The target is a bacterial YdhG-like domain-containing protein: MSKLSEAEQVAAYIAALDHPLKPQVETLRTIIKSAGPLSERIKWNAPSYYYKEDFVTFNLHDKKAIRLIFHHPSIVAVKSDILEGDWKDRRIVYIKNAEEASSKKAELERIIKDWLQIVGG

The starting binder is a 124-residue nanobody: QVQLVESGGGLVQAGGSLRLSCAASGFTFDDYVMAWFRRAPGKEREFVAAIIIIDGTTFYTDSVKGRFTISRDHAKNTVSLQMNSLRPEDTAVYYCAANWIGVGPGEERYYDYWGQGTRVTVSA

A model of the two together, with the target as the first chain:
């Protein structure tokens, strides 16, 4: 029996997802995948994105907002008004609805591109 | 205000069992990953076990798999660690911790709230 690829596992996870913001999860997946050469996998029971090291992971436990957890320590060098929190090694972007997914798209792409520049990618 | 209060530590002979409990208050319990870490004398604190509260998914360090069980009780907002087949190397202060971020359940740096710890001593 063939094993699913990492990308196929993410697709299967999202297909089975029971979340009120599932359409926005699909939108964010597209944004993240198009912004640069990040790979995707299921890690910590969620879609997770990496380039050499782990960078951003979905937190889908909150039914009222999607939390994008930017948990590579170098995220603190990326400046953006949508990166929330004051931790020394991580930041969160919240997406609460379709309007926010659309309005934050360009800044999410910039965050990813800036991080890839920092890590030499 | 967030509070995590451990209980259940004590002295036990090798091969014995203990059950640790962590009472949590001051946050929405279902939003968190809860974990146990331990610090043995002269060593750095290390991950033991974690549970994603909302769906019950568990994680264990290799040395405790099959011997320790982490569990949750939504009605009491508690997390427990059942420790069976205890060994002298399990001797440590055990800490309950909470991770609001929901990623990296074995990574100490993601845990923002910590209990005071409960001592477990396993005699030979």
């Amino acid at each position: 029996m063939s094993k699913l690829s990492e990308a196929e596992q993410v697709a299967a996870y999202i297909a089975a997802l029971d979340h009120p913001l599932k359409p926005q999860v699909e939108t964010l997946r597209t944004i993240i995948k198009s912004a640069g050469p990040l790979s995707e996998r299921i890690k910590w029971n969620a879609p997770s994105y990496y380039y050499k090291e782990d960078f951003v992971t979905f937190n889908l436990h909150d039914k009222k907002a999607i939390r994008l957890i930017f948990h590579h320590p170098s995220i603190v060098a990326v400046k953006s008004d949508i990166l929330e929190g004051d931790w020394k090694d991580r930041r969160i972007v919240y997406i609460k609805n379709a309007e926010e997914a659309s309005s934050k798209k360009a800044e999410l792409e910039r965050i990813i591109k800036d991080w890839l520049q920092i890590v030499g990618g | 205000q967030v509070q995590l209060v451990e209980s259940g530590g004590g002295l036990v002979q090798a091969g014995g069992s203990l059950r640790l409990s962590c009472a949590a208050s001051g946050f929405t319990f279902d939003d968190y990953v809860m974990a146990w870490f331990r610090r043995a004398p002269g060593k750095e604190r290390e991950f033991v076990a974690a549970i994603i509260i909302i769906d019950g998914t568990t994680f264990y360090t290799d040395s405790v798999k099959g011997r320790f069980t982490i569990s949750r009780d939504h009605a009491k907002n508690t997390v427990s660690l059942q420790m069976n087949s205890l060994r002298p190397e399990d001797t440590a202060v055990y800490y309950c911790a909470a991770n609001w971020i929901g990623v990296g359940p074995g990574e100490e740096r993601y845990y923002d709230y910590w209990g005071q710890g409960t001592r477990v001593t396993v005699s030979a």

The site spans the target's strand residues T57 to N59, R67, I69 and I92, its loop residues W44, N45, H61, D62, H71, W87, D89 and R90, and P73 in a helix. The starting nanobody meets it with CDR2 and CDR3. Numbering runs sequentially along each chain, without an antibody scheme. Every structure and binding outcome here is computed, and none is measured.

Problem: Before G102A goes on the order sheet, does it hurt binding?

Solution: No, it is predicted to be essentially neutral, and the starting design remains the running best. This CDR3 glycine grazes target W44 and N59, and alanine only brushes target N59 and H61, so the added methyl finds little to grip.

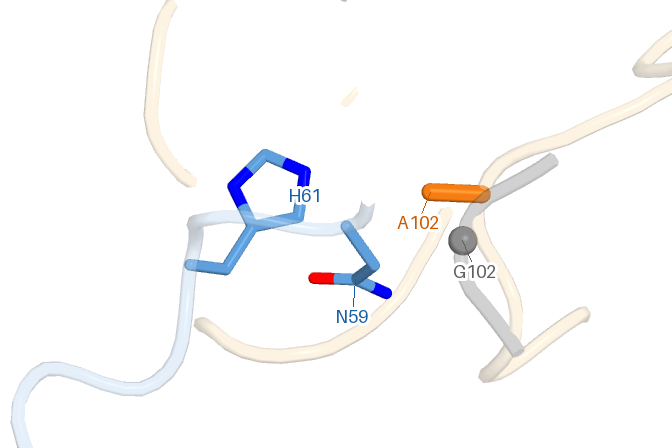
G102A, with the old residue in gray, the new one in orange, and target N59 and H61 in blue. Here and below, any dashes link polar atoms that lie close in one sampled model; some don't hold up in repeat predictions, and the text doesn't count them.

Problem: Does Y110F leave affinity unchanged?

Solution: No, predicted affinity increases, and this mutant becomes the running best. The CDR3 tyrosine's hydrogen bonds to target H71 disappear, while the ring still rests against target H71 and R90. Perhaps those bonds do not repay the cost of taking a hydroxyl out of water.

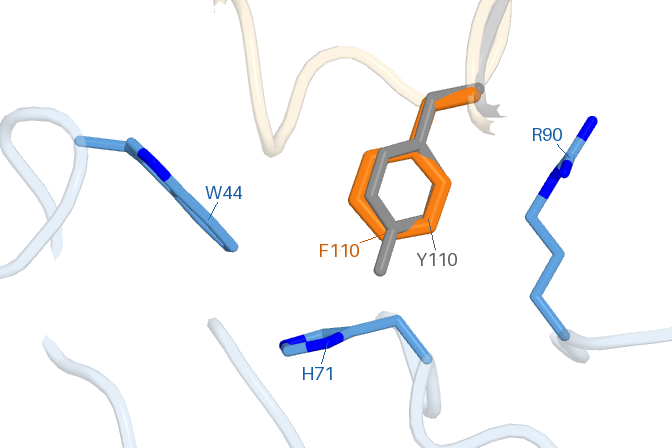
Y110F beside target W44, H71 and R90.

Problem: Is the F59L mutant a better binder than the running best?

Solution: No, it is predicted to be poorer and is set aside. The CDR2 phenylalanine lies against target W44, whereas leucine makes no lasting contact. The broad ring probably reaches the tryptophan more easily.

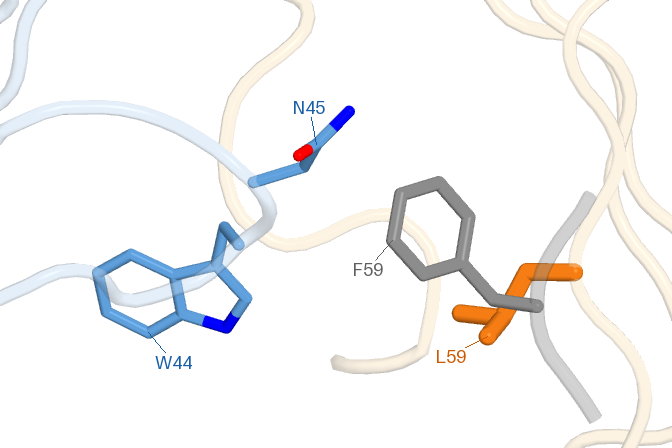
F59L with target W44 and N45.

Problem: What is the predicted binding consequence of E107Y?

Solution: Decline, so glutamate stays. Both side chains at this CDR3 position lean on target W44, and the ring gains no new partner. Binder V103 and F110 even add contacts, so the contacts do not explain the loss.

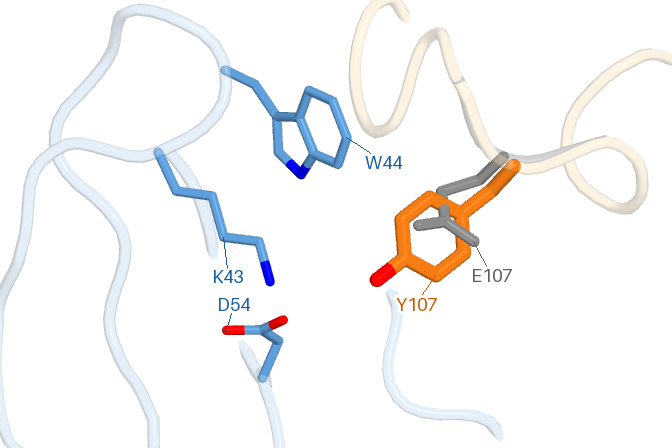
E107Y with target K43, W44 and D54.

Problem: How does V103F rate as a change to binding?

Solution: Harmful, by prediction, and it is dropped. The CDR3 valine nestles among target W44, T57 and I69. Phenylalanine trades target T57 for H71, and binder P105 comes off target W44. Despite new polar contacts elsewhere, the ring may be too bulky to seat the loop as well.

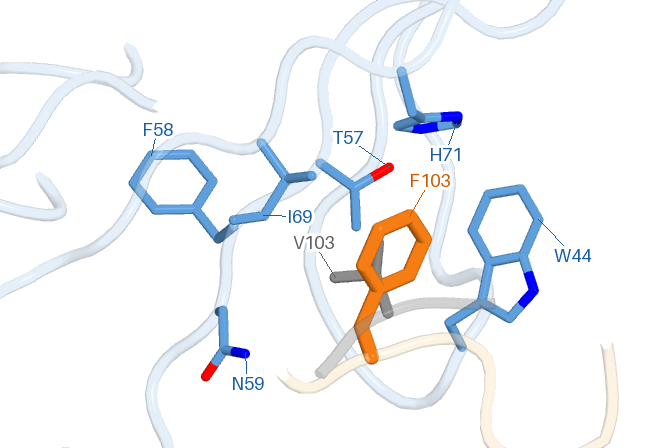
V103F among target W44, T57, F58, N59, I69 and H71.

Problem: How does I52V change binding?

Solution: It boosts predicted binding and joins Y110F in the running best. This CDR2 residue touches target H61 before and after, while binder V103 gains contact with target N59. Trimming one carbon may let the loops settle more closely.

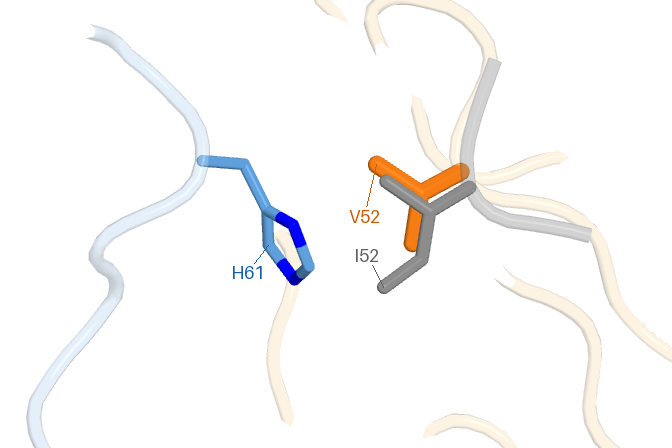
I52V beside target H61.

Problem: Before G104F is ordered, does it hurt binding?

Solution: Yes, predicted binding suffers badly, so glycine stays. The CDR3 glycine only skims target W44, while phenylalanine presses against target W44, T57, I69 and H71. However, binder F59 loses target W44 and N45, and binder V103 loses target T57. The ring seems to win its contacts by displacing useful ones.

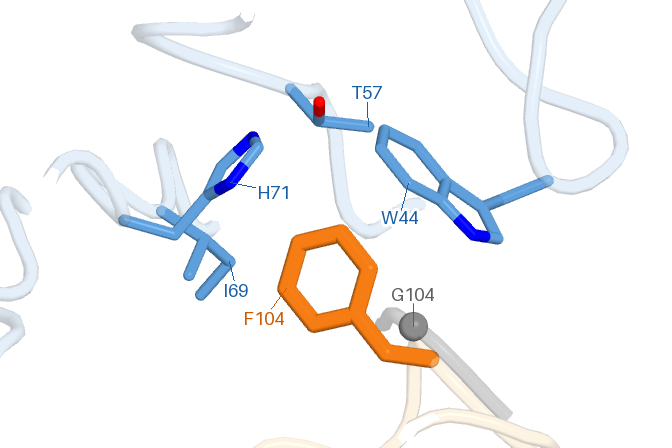
G104F among target W44, T57, I69 and H71.

Problem: Does D55G leave affinity intact?

Solution: No, predicted affinity drops sharply, and the mutant is discarded. In the running best, this CDR2 aspartate rests on target H61 and hydrogen-bonds to it. With glycine, the binder cannot be placed reliably. Losing that bond and loosening the loop are plausible causes.

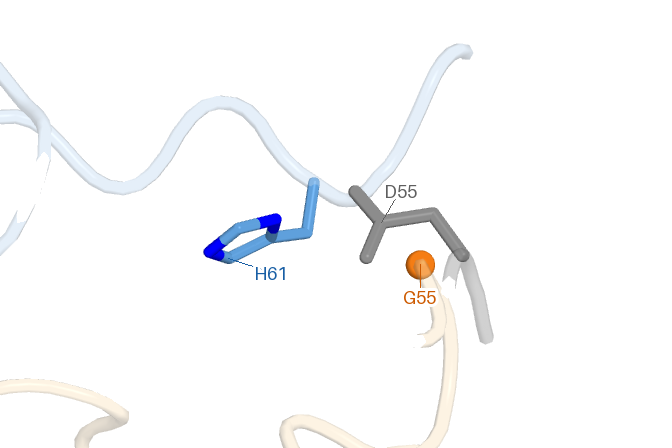
D55G beside target H61.

Problem: Is the I101V mutant a better binder than the running best?

Solution: No, they are predicted to be on par, and isoleucine stays. Both CDR3 residues fit against target I69, W87, R90 and I92 and make a backbone hydrogen bond to target N59. The smaller branched hydrocarbon apparently does the same job.

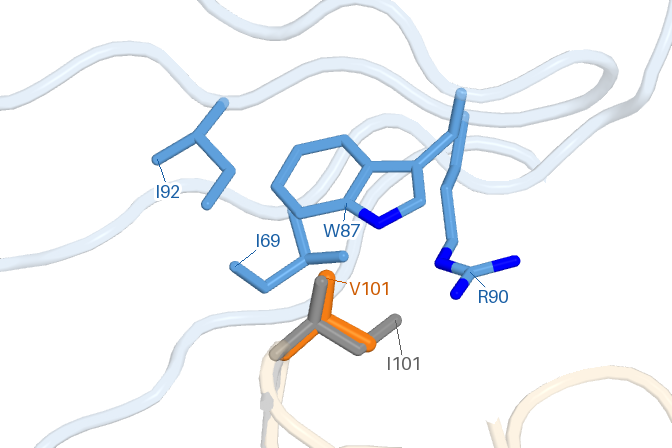
I101V among target I69, W87, R90 and I92.

Problem: What short verdict describes the predicted effect of I101D?

Solution: Steep decline, so it is not kept. Aspartate retains the backbone bond, adds another hydrogen bond to target N59 and forms a salt bridge with target R67. But it gives up isoleucine's packing against target I69, W87, R90 and I92. New polar links seem a poor exchange for covering this largely nonpolar patch.

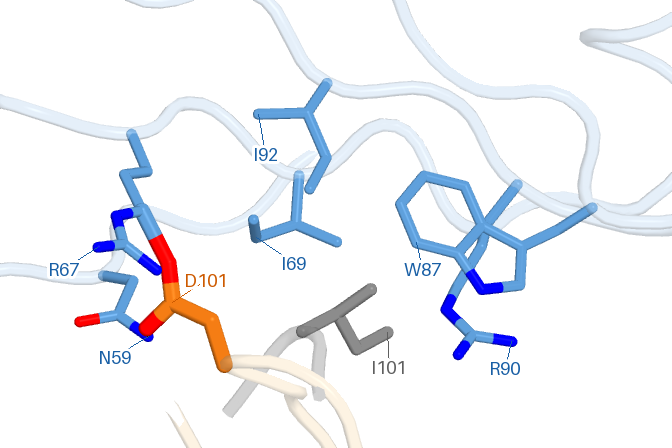
I101D with target N59, R67, I69, W87, R90 and I92.

Problem: How would you rate D31F for binding?

Solution: Very harmful, by prediction, so aspartate stays. This CDR1 residue has no stable target contact in the running best, yet the mutant has no dependable binding position at all. The contacts do not say why, although a bulky nonpolar ring may suit the nearby target charges poorly.

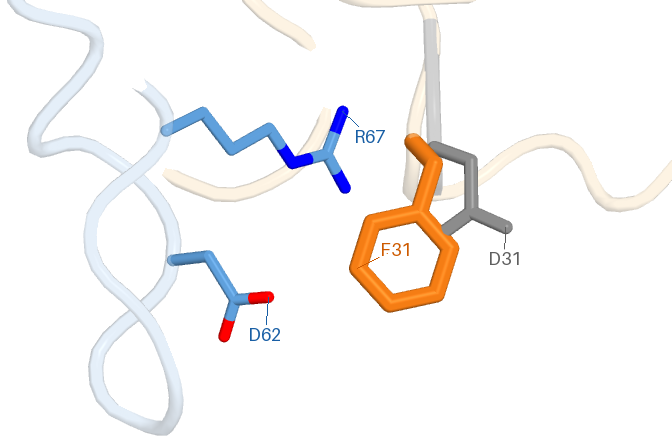
D31F laid onto the earlier design's pose, with target D62 and R67.

Problem: Briefly, what does W100P do to binding?

Solution: It boosts predicted binding and is carried forward with I52V/Y110F. Proline keeps the CDR3 tryptophan's contact with target W87. Elsewhere, binder D31 gains a salt bridge to target R67, and binder I54 reaches target D62. The smaller, more rigid residue may steady the loop or let its neighbours approach.

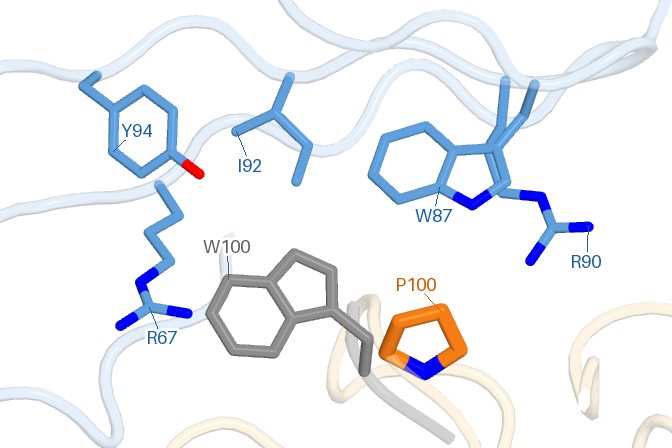
W100P with target R67, W87, R90, I92 and Y94.

Problem: Before D31Q goes on the order sheet, does it hurt binding?

Solution: No, it is predicted to be essentially neutral, and the running best stands. The CDR1 salt bridge to target R67 becomes a hydrogen bond, which suggests that a polar partner is enough and the charge is optional.

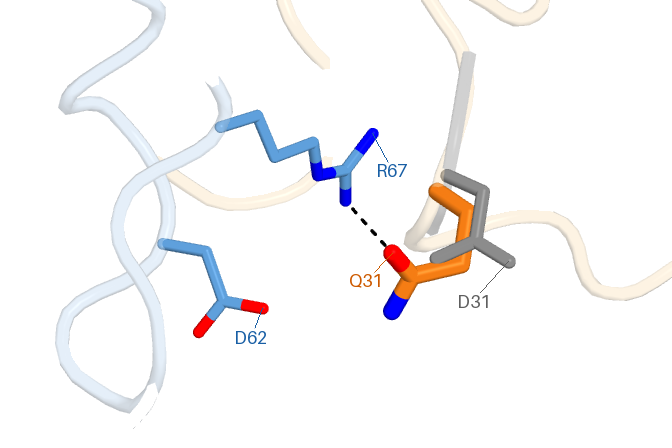
D31Q beside target D62 and R67.

Problem: Does F110P leave affinity intact?

Solution: No, predicted affinity falls steeply, so phenylalanine stays. Proline preserves the CDR3 backbone hydrogen bond to target R90 but loses the packing against target W44 and H71. That points to the aromatic ring as an important part of the grip.

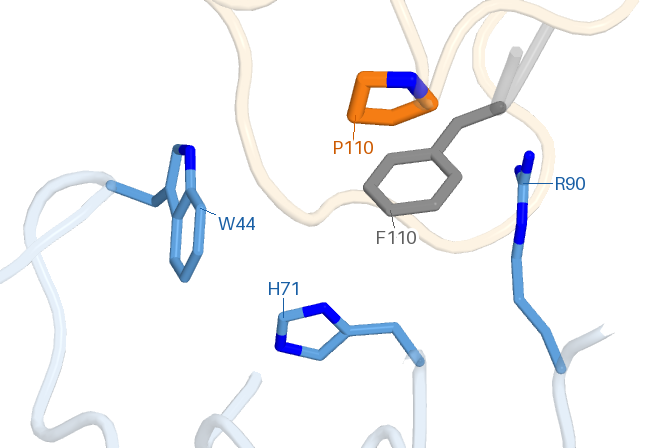
F110P with target W44, H71 and R90.

Problem: Does the D55Q mutant bind better than the running best?

Solution: No, it is a poorer binder in the prediction and is left behind. Glutamine still touches target H61 but lacks aspartate's hydrogen bond. Binder D31, I54 and T57 also lose contacts with target R67, D62 and H61, respectively. The short acidic side chain may help align this side of the interface.

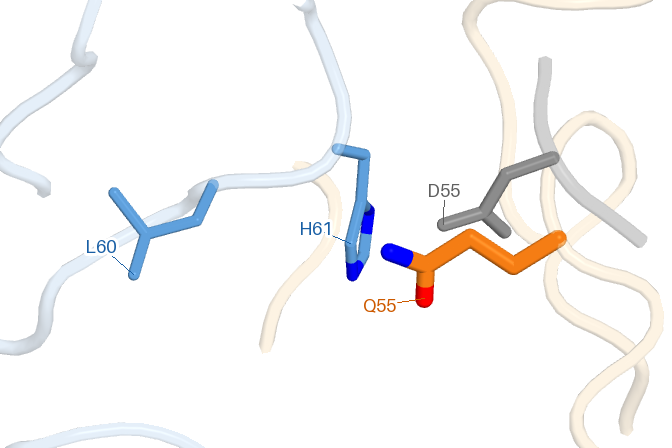
D55Q beside target L60 and H61.

Problem: In a word or two, what is the predicted consequence of F110Q?

Solution: Sharp decline, and the replacement is rejected. Like proline, glutamine keeps the backbone bond to target R90 while losing target W44 and H71. Binder I101 also loses its bond to target N59. Two such different side chains faring alike suggests that the missing ring is the cause.

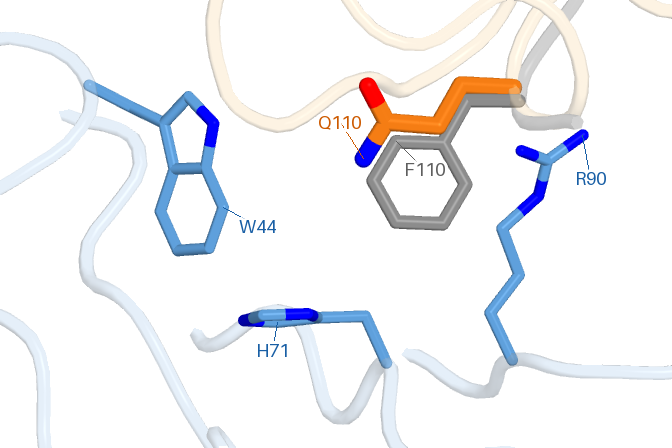
F110Q with target W44, H71 and R90.

The best design overall is I52V/W100P/Y110F, which has a confidently modelled interface and is predicted to bind far better than the start: QVQLVESGGGLVQAGGSLRLSCAASGFTFDDYVMAWFRRAPGKEREFVAAIVIIDGTTFYTDSVKGRFTISRDHAKNTVSLQMNSLRPEDTAVYYCAANPIGVGPGEERFYDYWGQGTRVTVSA

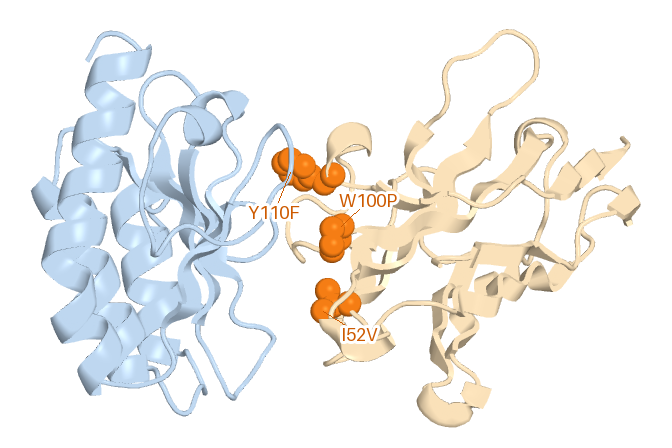
The whole final complex, with the target in pale blue, the binder in pale orange and the changed side chains as orange spheres.

Against this target, the predictions favor a CDR3 with compact nonpolar side chains. Isoleucine or valine at binder 101 covers the patch around target I69 and W87, valine at binder 103 fits among target W44, T57 and I69, and proline is preferred to tryptophan at binder 100. Phenylalanines at binder 59 and 110 both meet target W44, and the latter also meets target H71.

Around target H61, they favor valine at binder 52 and a hydrogen-bonding aspartate at binder 55. Facing target R67, binder 31 can be aspartate or glutamine. Binder R109 and D112 form salt bridges with target D89 and R90, though no mutant tests their worth.

The predictions disfavor new aromatic rings at binder 31, 103, 104 and 107, aspartate at 101, and loss of the rings at 59 and 110 or the aspartate at 55. A replacement that adds contacts can still lower predicted affinity, so check what the rest of the binder gives up in return.